# Mutating a nanobody against a DUF3168 domain protein

The target is a DUF3168 domain-containing protein. Its binding site combines strands bearing aromatic and aliphatic side chains with loops containing glycine, proline and acidic residues.

Target sequence: MMDAQQSLFTGLKMKIEALGLSVYDGGMPSEDEPYPFVYLADNTMRDMMVKGSGIGTVSQNIHVWQNDSKKRGTLSRIAAEVMEVCREFEEYGGTGYTLRSLSQKIISDNSTAEPLMHAIIEAEYYYS

Starting nanobody: EVQLVESGGGLVQAGGSLRLSCVASGINISIGFMAWYRQPPGNERDWVATIFYGDIQYADSVKGRFTVSRDNAKNTLYLQMNSLEPEDTATYYCWDFPHRIWGQGTLVTVSS

Backbone model:
């Protein structure tokens, strides 16, 4: 049985890959990695110093880059699809998840000839 | 314009330490997806380490000896290299993955 952090990571990766997106999680990136691509950053587990179960949380940061809106759709549309995966995510590897918060920030960089768009998505869950 | 400039290389004896710097302009290093690579003389460029937010990963050959950090106020990525070995001799490059930009490199020579 995977722990809650690993189950969240693995489960979200599989669901995002099912959207047809390339998902990466570390190691040595290819110089030629095509856009759009998704990177799953570190996740965080917090235990509260209080009585009772269900106060602990785990979160996952999800990053999407897109440099050309004519490829696999616009960044905002891709980010919305990923957000929906996070909203629908309820279980993986014997661990249940209840969404506590979900946020999105989109950053654009127009300093190059081809604009780079970057979406930052954070999903936080109570786990059981 | 996006630009990366490495510095801090030099000649050092085996067992010694060096700290390399990569100063970035035109990108915000705090949200960057960056890496260190090295190219030994006469060989291909090898991956050394990757940093993305608080997620740092190292090649097996440098784990425990090299440490990546950054100073967001100075928009600078660092590579602290300890317990250097002659096999660490290489030109070290920083790389920004989303923009596909290399720095010019800084030479590290480790003598026995």
């Amino acid at each position: 049985m995977m722990d809650a952090q690993q189950s969240l990571f693995t489960g979200l990766k599989m669901k995002i890959e099912a959207l047809g997106l390339s998902v990466y999680d570390g190691g040595m990136p290819s110089e030629d990695e095509p856009y759009p691509f998704v990177y799953l950053a570190d996740n965080t587990m917090r235990d509260m110093m209080v009585k009772g179960s269900g106060i602990g949380t785990v979160s996952q940061n999800i990053h999407v880059w897109q440099n050309d809106s004519k490829k696999r759709g616009t960044l905002s549309r891709i980010a919305a699809e990923v957000m929906e995966v996070c909203r629908e995510f309820e279980e993986y590897g014997g661990t249940g998840y209840t969404l506590r918060s979900l946020s999105q920030k989109i950053i654009s960089d127009n300093s190059t000839a081809e604009p780079l768009m970057h979406a930052i998505i954070e999903a936080e869950y109570y786990y059981s | 314009e996006v630009q990366l400039v490495e510095s801090g290389g030099g000649l050092v004896q085996a067992g010694g330490s060096l700290r390399l710097s990569c100063v970035a302009s035109g990108i915000n290093i705090s949200i960057g997806f960056m890496a260190w690579y090295r190219q030994p003389p006469g060989n291909e460029r090898d991956w050394v380490a990757t940093i993305f937010y608080g997620d740092i990963q190292y090649a097996d050959s440098v784990k425990g000896r090299f440490t990546v950090s950054r100073d967001n106020a100075k928009n600078t990525l660092y590579l602290q290299m300890n317990s250097l070995e002659p096999e660490d001799t290489a030109t070290y490059y920083c790389w920004d993955f989303p923009h596909r930009i290399w720095g010019q490199g800084t030479l590290v020579t480790v003598s026995s």

Nothing here is measured experimentally: all structures and binding effects are computational predictions. Numbering is sequential along each chain, with no antibody scheme. Every mutation is in the nanobody and is made on the baseline, the best design so far.

At the start, the nanobody's F33 in CDR1 and F52 in CDR2 both meet target Y39, while CDR3 lies along the target loop from P29 to Y35.

## Q57N

If Q57N goes into the binder, is the complex more or less stable? It is predicted to be about equally stable. Shortening this CDR2 amide trades packing against target G26 for a faint contact with G27, while binder D55 gains a hydrogen bond to target Y39. The changes may cancel, and the baseline stays.

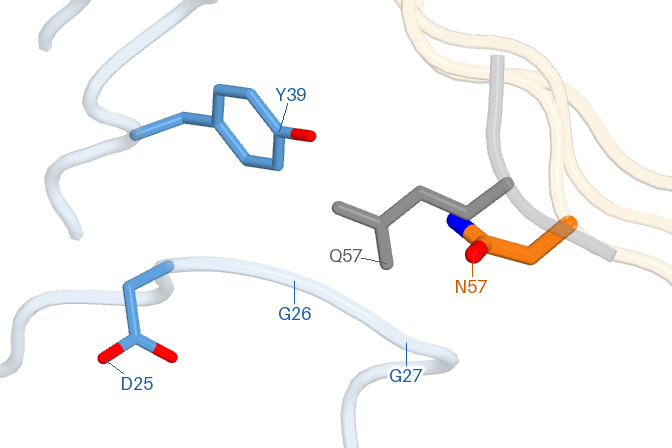
Q57N near target G26, G27 and Y39, with the old side chain gray, the new one orange and target residues blue. In every panel, a dashed line is a polar contact in that particular model; the text counts only contacts that most of the models share.

## T50I, D55Q, P98R and R100E

Tighter or looser binding after T50I, D55Q, P98R and R100E? Looser, by prediction, with no reliable bound structure. In the baseline, CDR2's T50 and D55 make little contact, but CDR3's P98 hydrogen-bonds through its backbone to target Y35, and R100 bonds to the backbone of target E31 and E33. Glutamate may suit that acidic loop poorly, though no mutation is isolated.

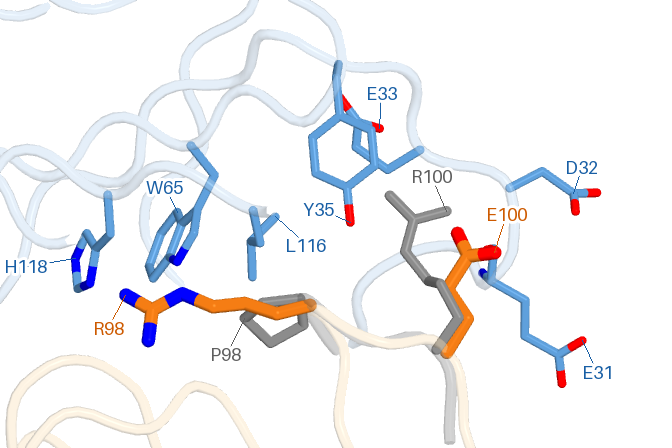
R100E and P98R overlaid on the earlier pose, near target E31, E33, Y35 and W65.

## Y53W

Does Y53W hurt binding? No, predicted binding is essentially unchanged. The larger CDR2 ring keeps its contact with target H63 and reaches I120, but the added packing brings no clear benefit.

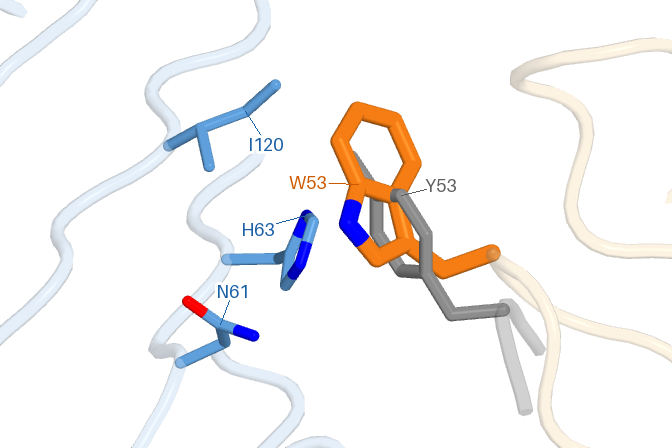
Y53W beside target N61, H63 and I120.

## T50Y

Is the complex more or less stable with T50Y? About equally stable, as modelled. Threonine has no consistent partner here, whereas tyrosine lies against target G27 and M28 and hydrogen-bonds to the G27 backbone. The contacts do not explain why this fails to help.

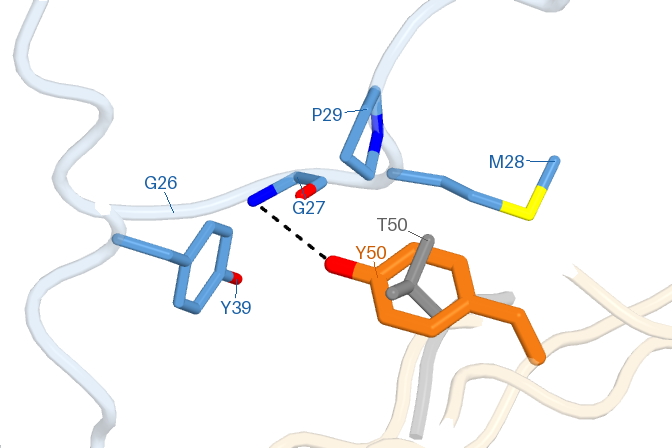
T50Y beside target G27, M28 and Y39.

## T50E

Tighter or looser after T50E? Predicted binding is looser, and the mutant cannot be placed with confidence. Since this position tolerates tyrosine, size is an unlikely cause. Burying a negative charge near target M28 and P29 may be the cost.

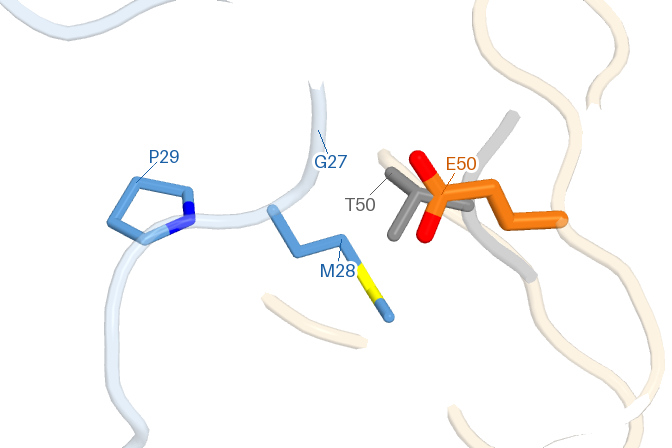
T50E near target G27, M28 and P29.

## F33R

Does F33R hurt binding? Yes, it is predicted to, and the pose becomes uncertain. The original CDR1 ring rests against target P29 and Y39, a largely nonpolar surface that probably compensates poorly for stripping water from arginine.

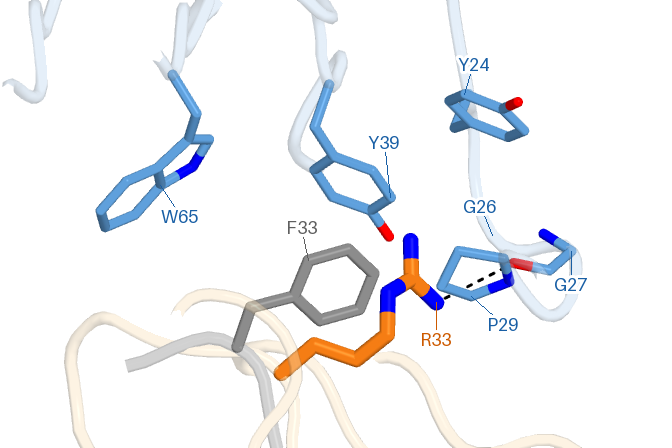
F33R near target P29, Y39 and W65.

## F33V, Y53H, D55S and R100N

With F33V, Y53H, D55S and R100N, is the complex more or less stable? Computed stability is about the same. V33 keeps target Y39 but loses P29, H53 moves from target H63 to A41, and S55 hydrogen-bonds to target D42. N100 gives up arginine's hold on the acidic loop. Gains may offset losses, and the starting design remains the baseline.

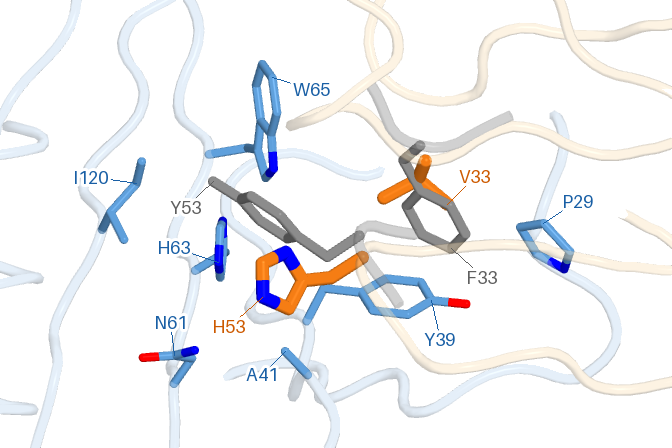
F33V and Y53H among target P29, Y39, A41 and H63.

## F52Y, Y53L, F97M and P98W

Tighter or looser after F52Y, Y53L, F97M and P98W? Looser is the prediction, with no dependable pose. These CDR2 and CDR3 positions supply much of the original packing: F52 meets target Y39, A41, H63 and W65, and F97 meets target P29, E33 and F37. Tryptophan in place of P98 might crowd target W65, but any of the mutations could be responsible.

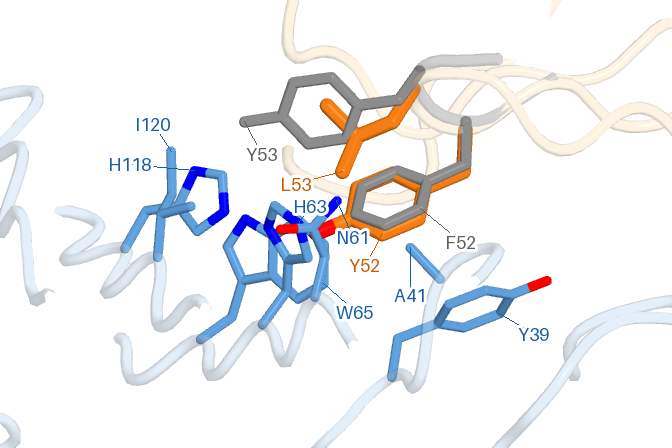
F52Y and Y53L overlaid on the earlier pose, near target Y39, H63 and W65.

## I31F, F33M, D55K and R100Y

Do I31F, F33M, D55K and R100Y hurt binding? Yes, predicted binding weakens. In the baseline, CDR1's I31 only grazes target W65, I107 and H118, and D55 is similarly peripheral, while F33 and R100 make firmer contacts. Without a trustworthy mutant structure, the cause remains open.

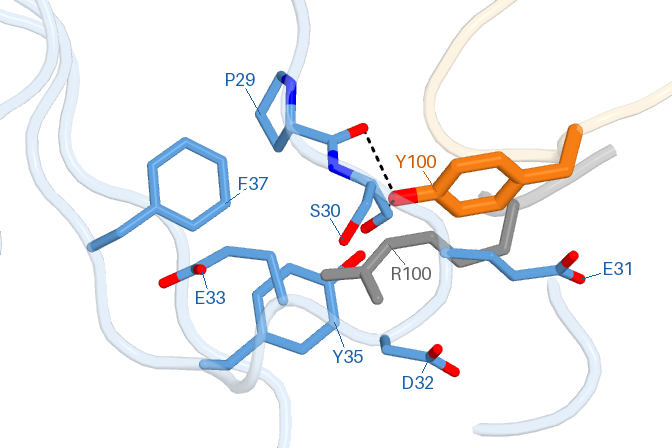
R100Y near target E31, E33 and Y35.

## F52V, Y53S, Q57N and R100P

If F52V, Y53S, Q57N and R100P go in, is the complex more or less stable? Far more stable, by prediction, and this mutant becomes the baseline.

Where Q57 only leaned on target G26, N57 hydrogen-bonds to target Y39 and the backbone of D25, L40 and D42. V52 retains packing with target Y39, H63 and W65, S53 skims the surface, and P100 releases the acidic loop. Because Q57N alone changes little, the accompanying mutations plausibly let CDR2 settle where asparagine can reach its partners.

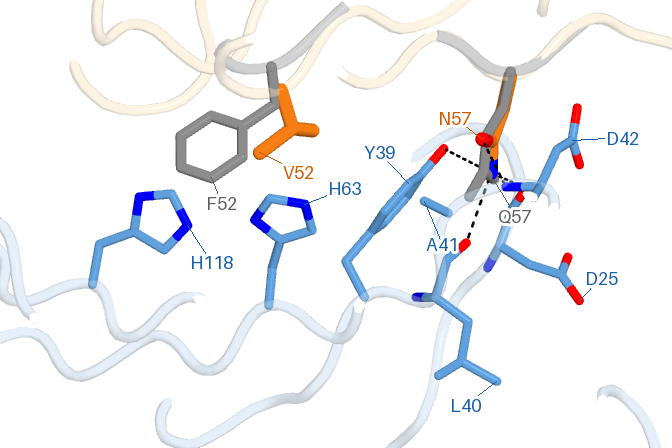
Q57N and F52V near target D25, Y39, L40, D42 and H63, with the old binder overlaid on the new pose.

## V52F, S53Y, D55W and N57M

Tighter or looser after V52F, S53Y, D55W and N57M? Much looser, as computed, with no convincing pose. Methionine cannot reproduce N57's side-chain hydrogen bonds, and tryptophan replaces an aspartate that now bonds to target N61 and H63. Lost polar contacts and added bulk in CDR2 are both plausible causes.

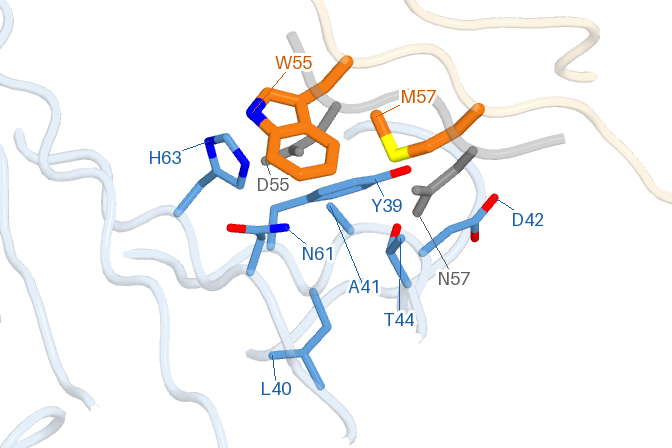
N57M and D55W near target L40, D42, N61 and H63.

## F97A

Does F97A hurt binding? No, it is predicted to help, and it joins the baseline. The CDR3 phenylalanine sits against target M28, Y35 and F37, whereas alanine merely brushes P34 and Y35. Binder N57 also loses its bond to target Y39. These losses do not explain the gain; perhaps the ring fits awkwardly in this pose.

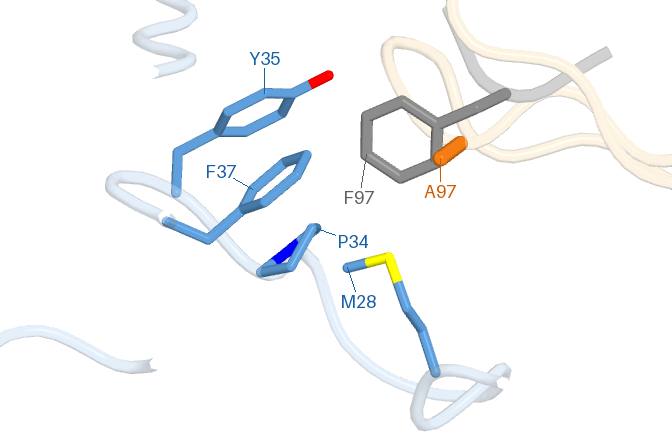
F97A beside target M28, P34, Y35 and F37.

## P100R

Is the complex more or less stable with P100R? Far less stable, in the prediction. Unlike proline, the restored arginine hydrogen-bonds to the backbone of target E33. However, the pose shifts, and binder F33 leaves target M28 and Y39 for Y24 and P29. Proline may help by constraining CDR3, even without a steady contact of its own.

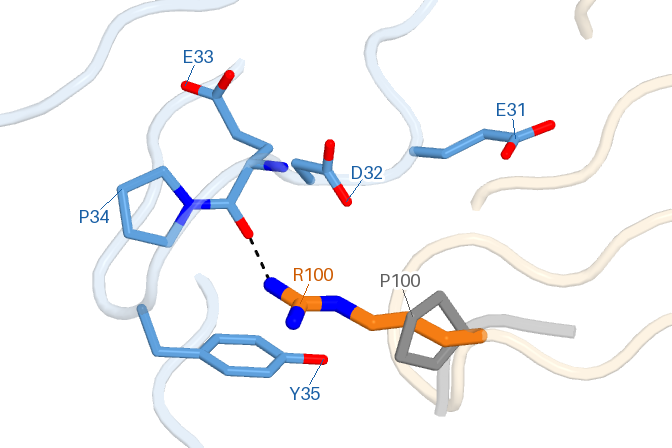
P100R beside target E31, E33 and Y35.

## I31L, G32S, S53Q and N57S

Tighter or looser after I31L, G32S, S53Q and N57S? Modelled binding is looser. In CDR1, L31 keeps target D109 but loses I107, and S32 stays marginal. Q53 gains packing against target H63, H118 and I120. S57 bonds to target D42 but lacks asparagine's links to the D25 and L40 backbone, a likely though unproven contributor.

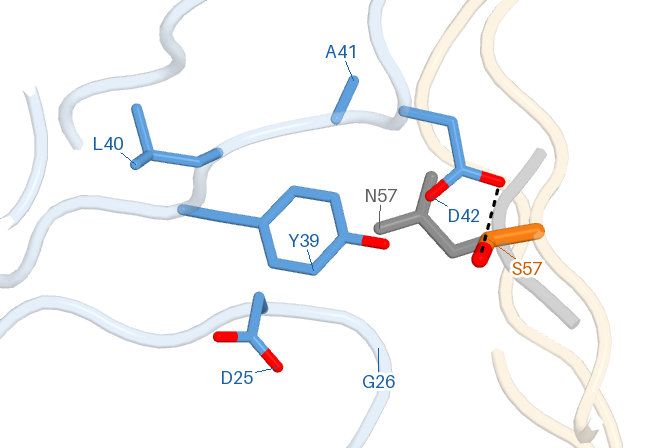
N57S near target D25, L40 and D42.

## I56K

Does I56K hurt binding? Yes, the predicted loss is large, and no reliable pose emerges. This CDR2 isoleucine only grazes target D42, so its contacts do not explain the result. It may support the loop between binder D55 and N57.

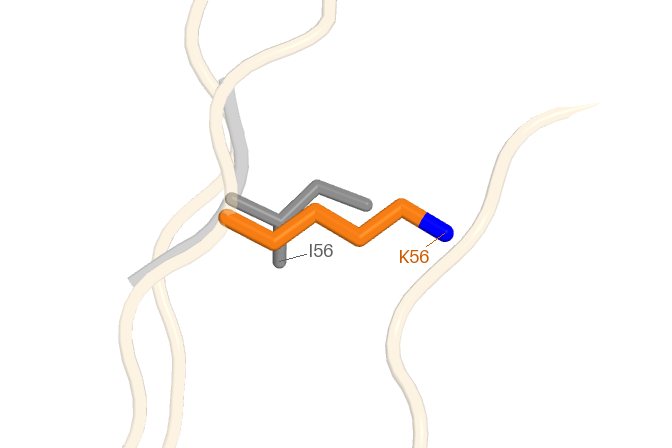
I56K, with no target residue close enough to draw.

## N57Q

If N57Q goes in, is the complex more or less stable? It is expected to be far less stable, and its arrangement is uncertain. Glutamine keeps the amide but adds a methylene, probably spoiling the fit to the backbone of target D25, L40 and D42. A difference that hardly matters in the starting design matters greatly here.

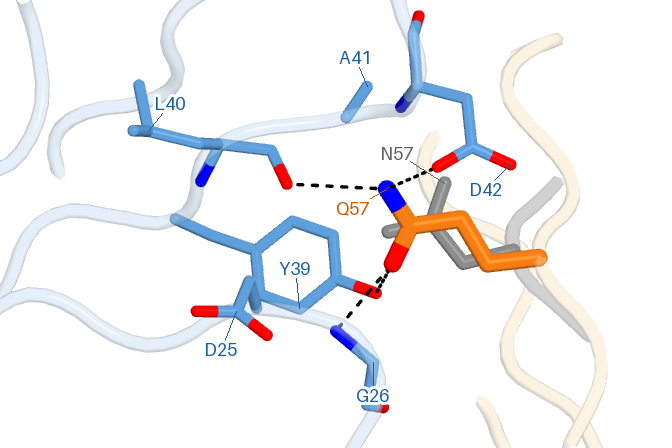
N57Q near target D25, L40, A41 and D42.

## I31V

Tighter or looser after I31V? Neither, really, by prediction. Valine preserves the packing against target I107 and D109, suggesting that isoleucine's extra carbon is dispensable. The baseline keeps I31.

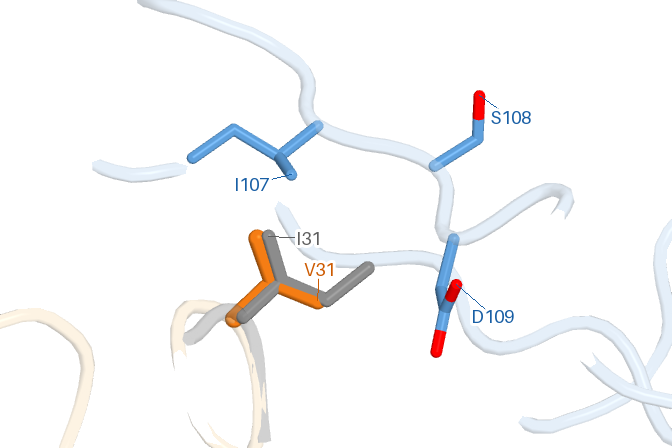
I31V beside target I107, S108 and D109.

## H99D

Does H99D hurt binding? Yes, computed binding falls sharply, leaving no well-defined pose. The CDR3 histidine rests against target T112. Aspartate removes that ring and may bring an unwelcome charge toward nonpolar target L116.

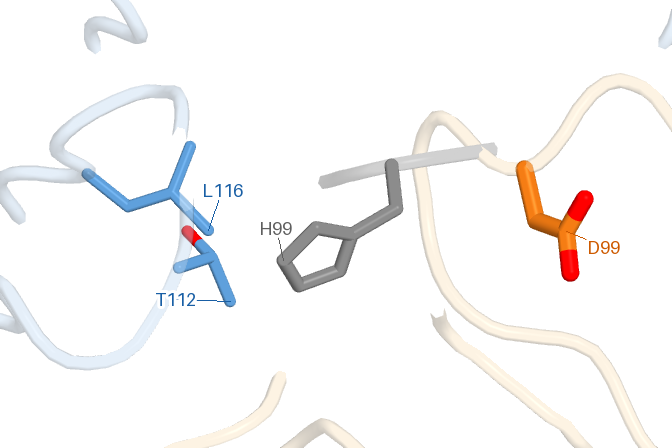
H99D overlaid on the earlier pose, near target T112 and L116.

## F33M

Is the complex more or less stable with F33M? More stable, by prediction, and the mutation is kept. Methionine gives up target M28 but retains F37, Y39 and W65. Its flexible, sulfur-containing chain may fit among these rings better than phenylalanine does. The earlier losing mutant containing F33M has other mutations and a different baseline, so it is a poor guide to this change alone.

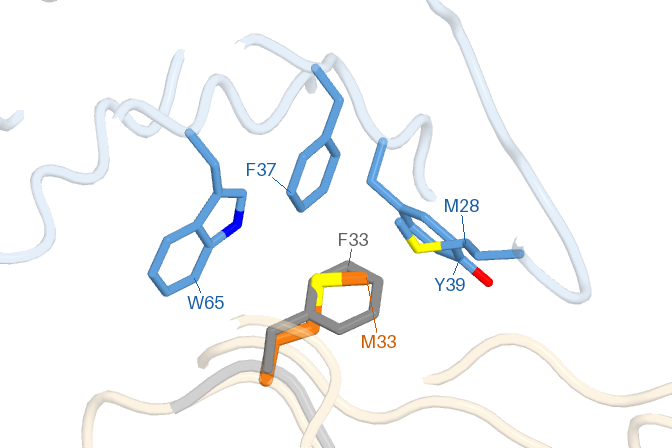
F33M among target M28, F37, Y39 and W65.

## The resulting nanobody

The best design carries F33M, F52V, Y53S, Q57N, F97A and R100P. It is predicted to bind far better than the start, with a confidently modelled interface.

Final sequence: EVQLVESGGGLVQAGGSLRLSCVASGINISIGMMAWYRQPPGNERDWVATIVSGDINYADSVKGRFTVSRDNAKNTLYLQMNSLEPEDTATYYCWDAPHPIWGQGTLVTVSS

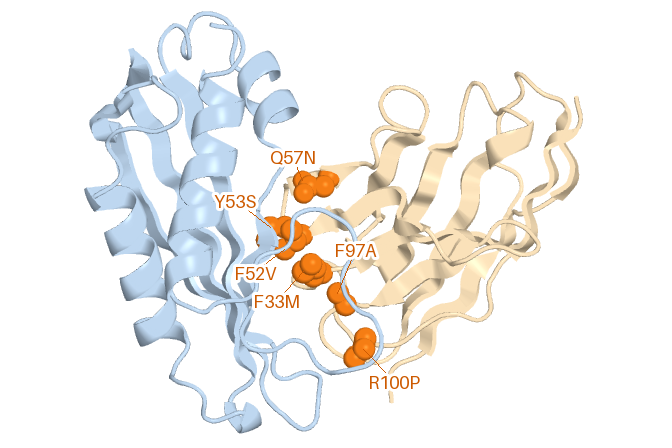
The final complex, with the target pale blue, the binder pale orange and side chains that differ from the start as orange spheres.

## What this target wants from a binder

The predictions favor moderately sized nonpolar side chains against the target's aromatic strands. Binder M33 covers target F37, Y39 and W65, and V52 meets target H63 and W65. Binder P98 adds packing against target W65 and L116, plus a backbone hydrogen bond to Y35.

Beside that patch, they favor short polar groups: asparagine at binder position 57 for the backbone of target D25, L40 and D42, accompanied by D55 for target N61 and H63. Asparagine's advantage appears in designs that also carry V52, S53 and P100.

In CDR3, they prefer alanine to phenylalanine at 97, histidine to aspartate at 99, and proline to arginine at 100. Isoleucine and valine serve about equally at 31. The framework contributes too, with Y37 bonding to the backbone of target M28, W47 covering target G26 and G27, and K63 forming a salt bridge with target D42.

The predictions argue against lengthening N57 once it is seated, loading CDR2 with several bulky residues at once, and introducing charge through F33R, T50E, I56K or H99D. Added contacts alone are a poor guide: larger rings at 50 and 53 touch more of the target without improving predicted binding.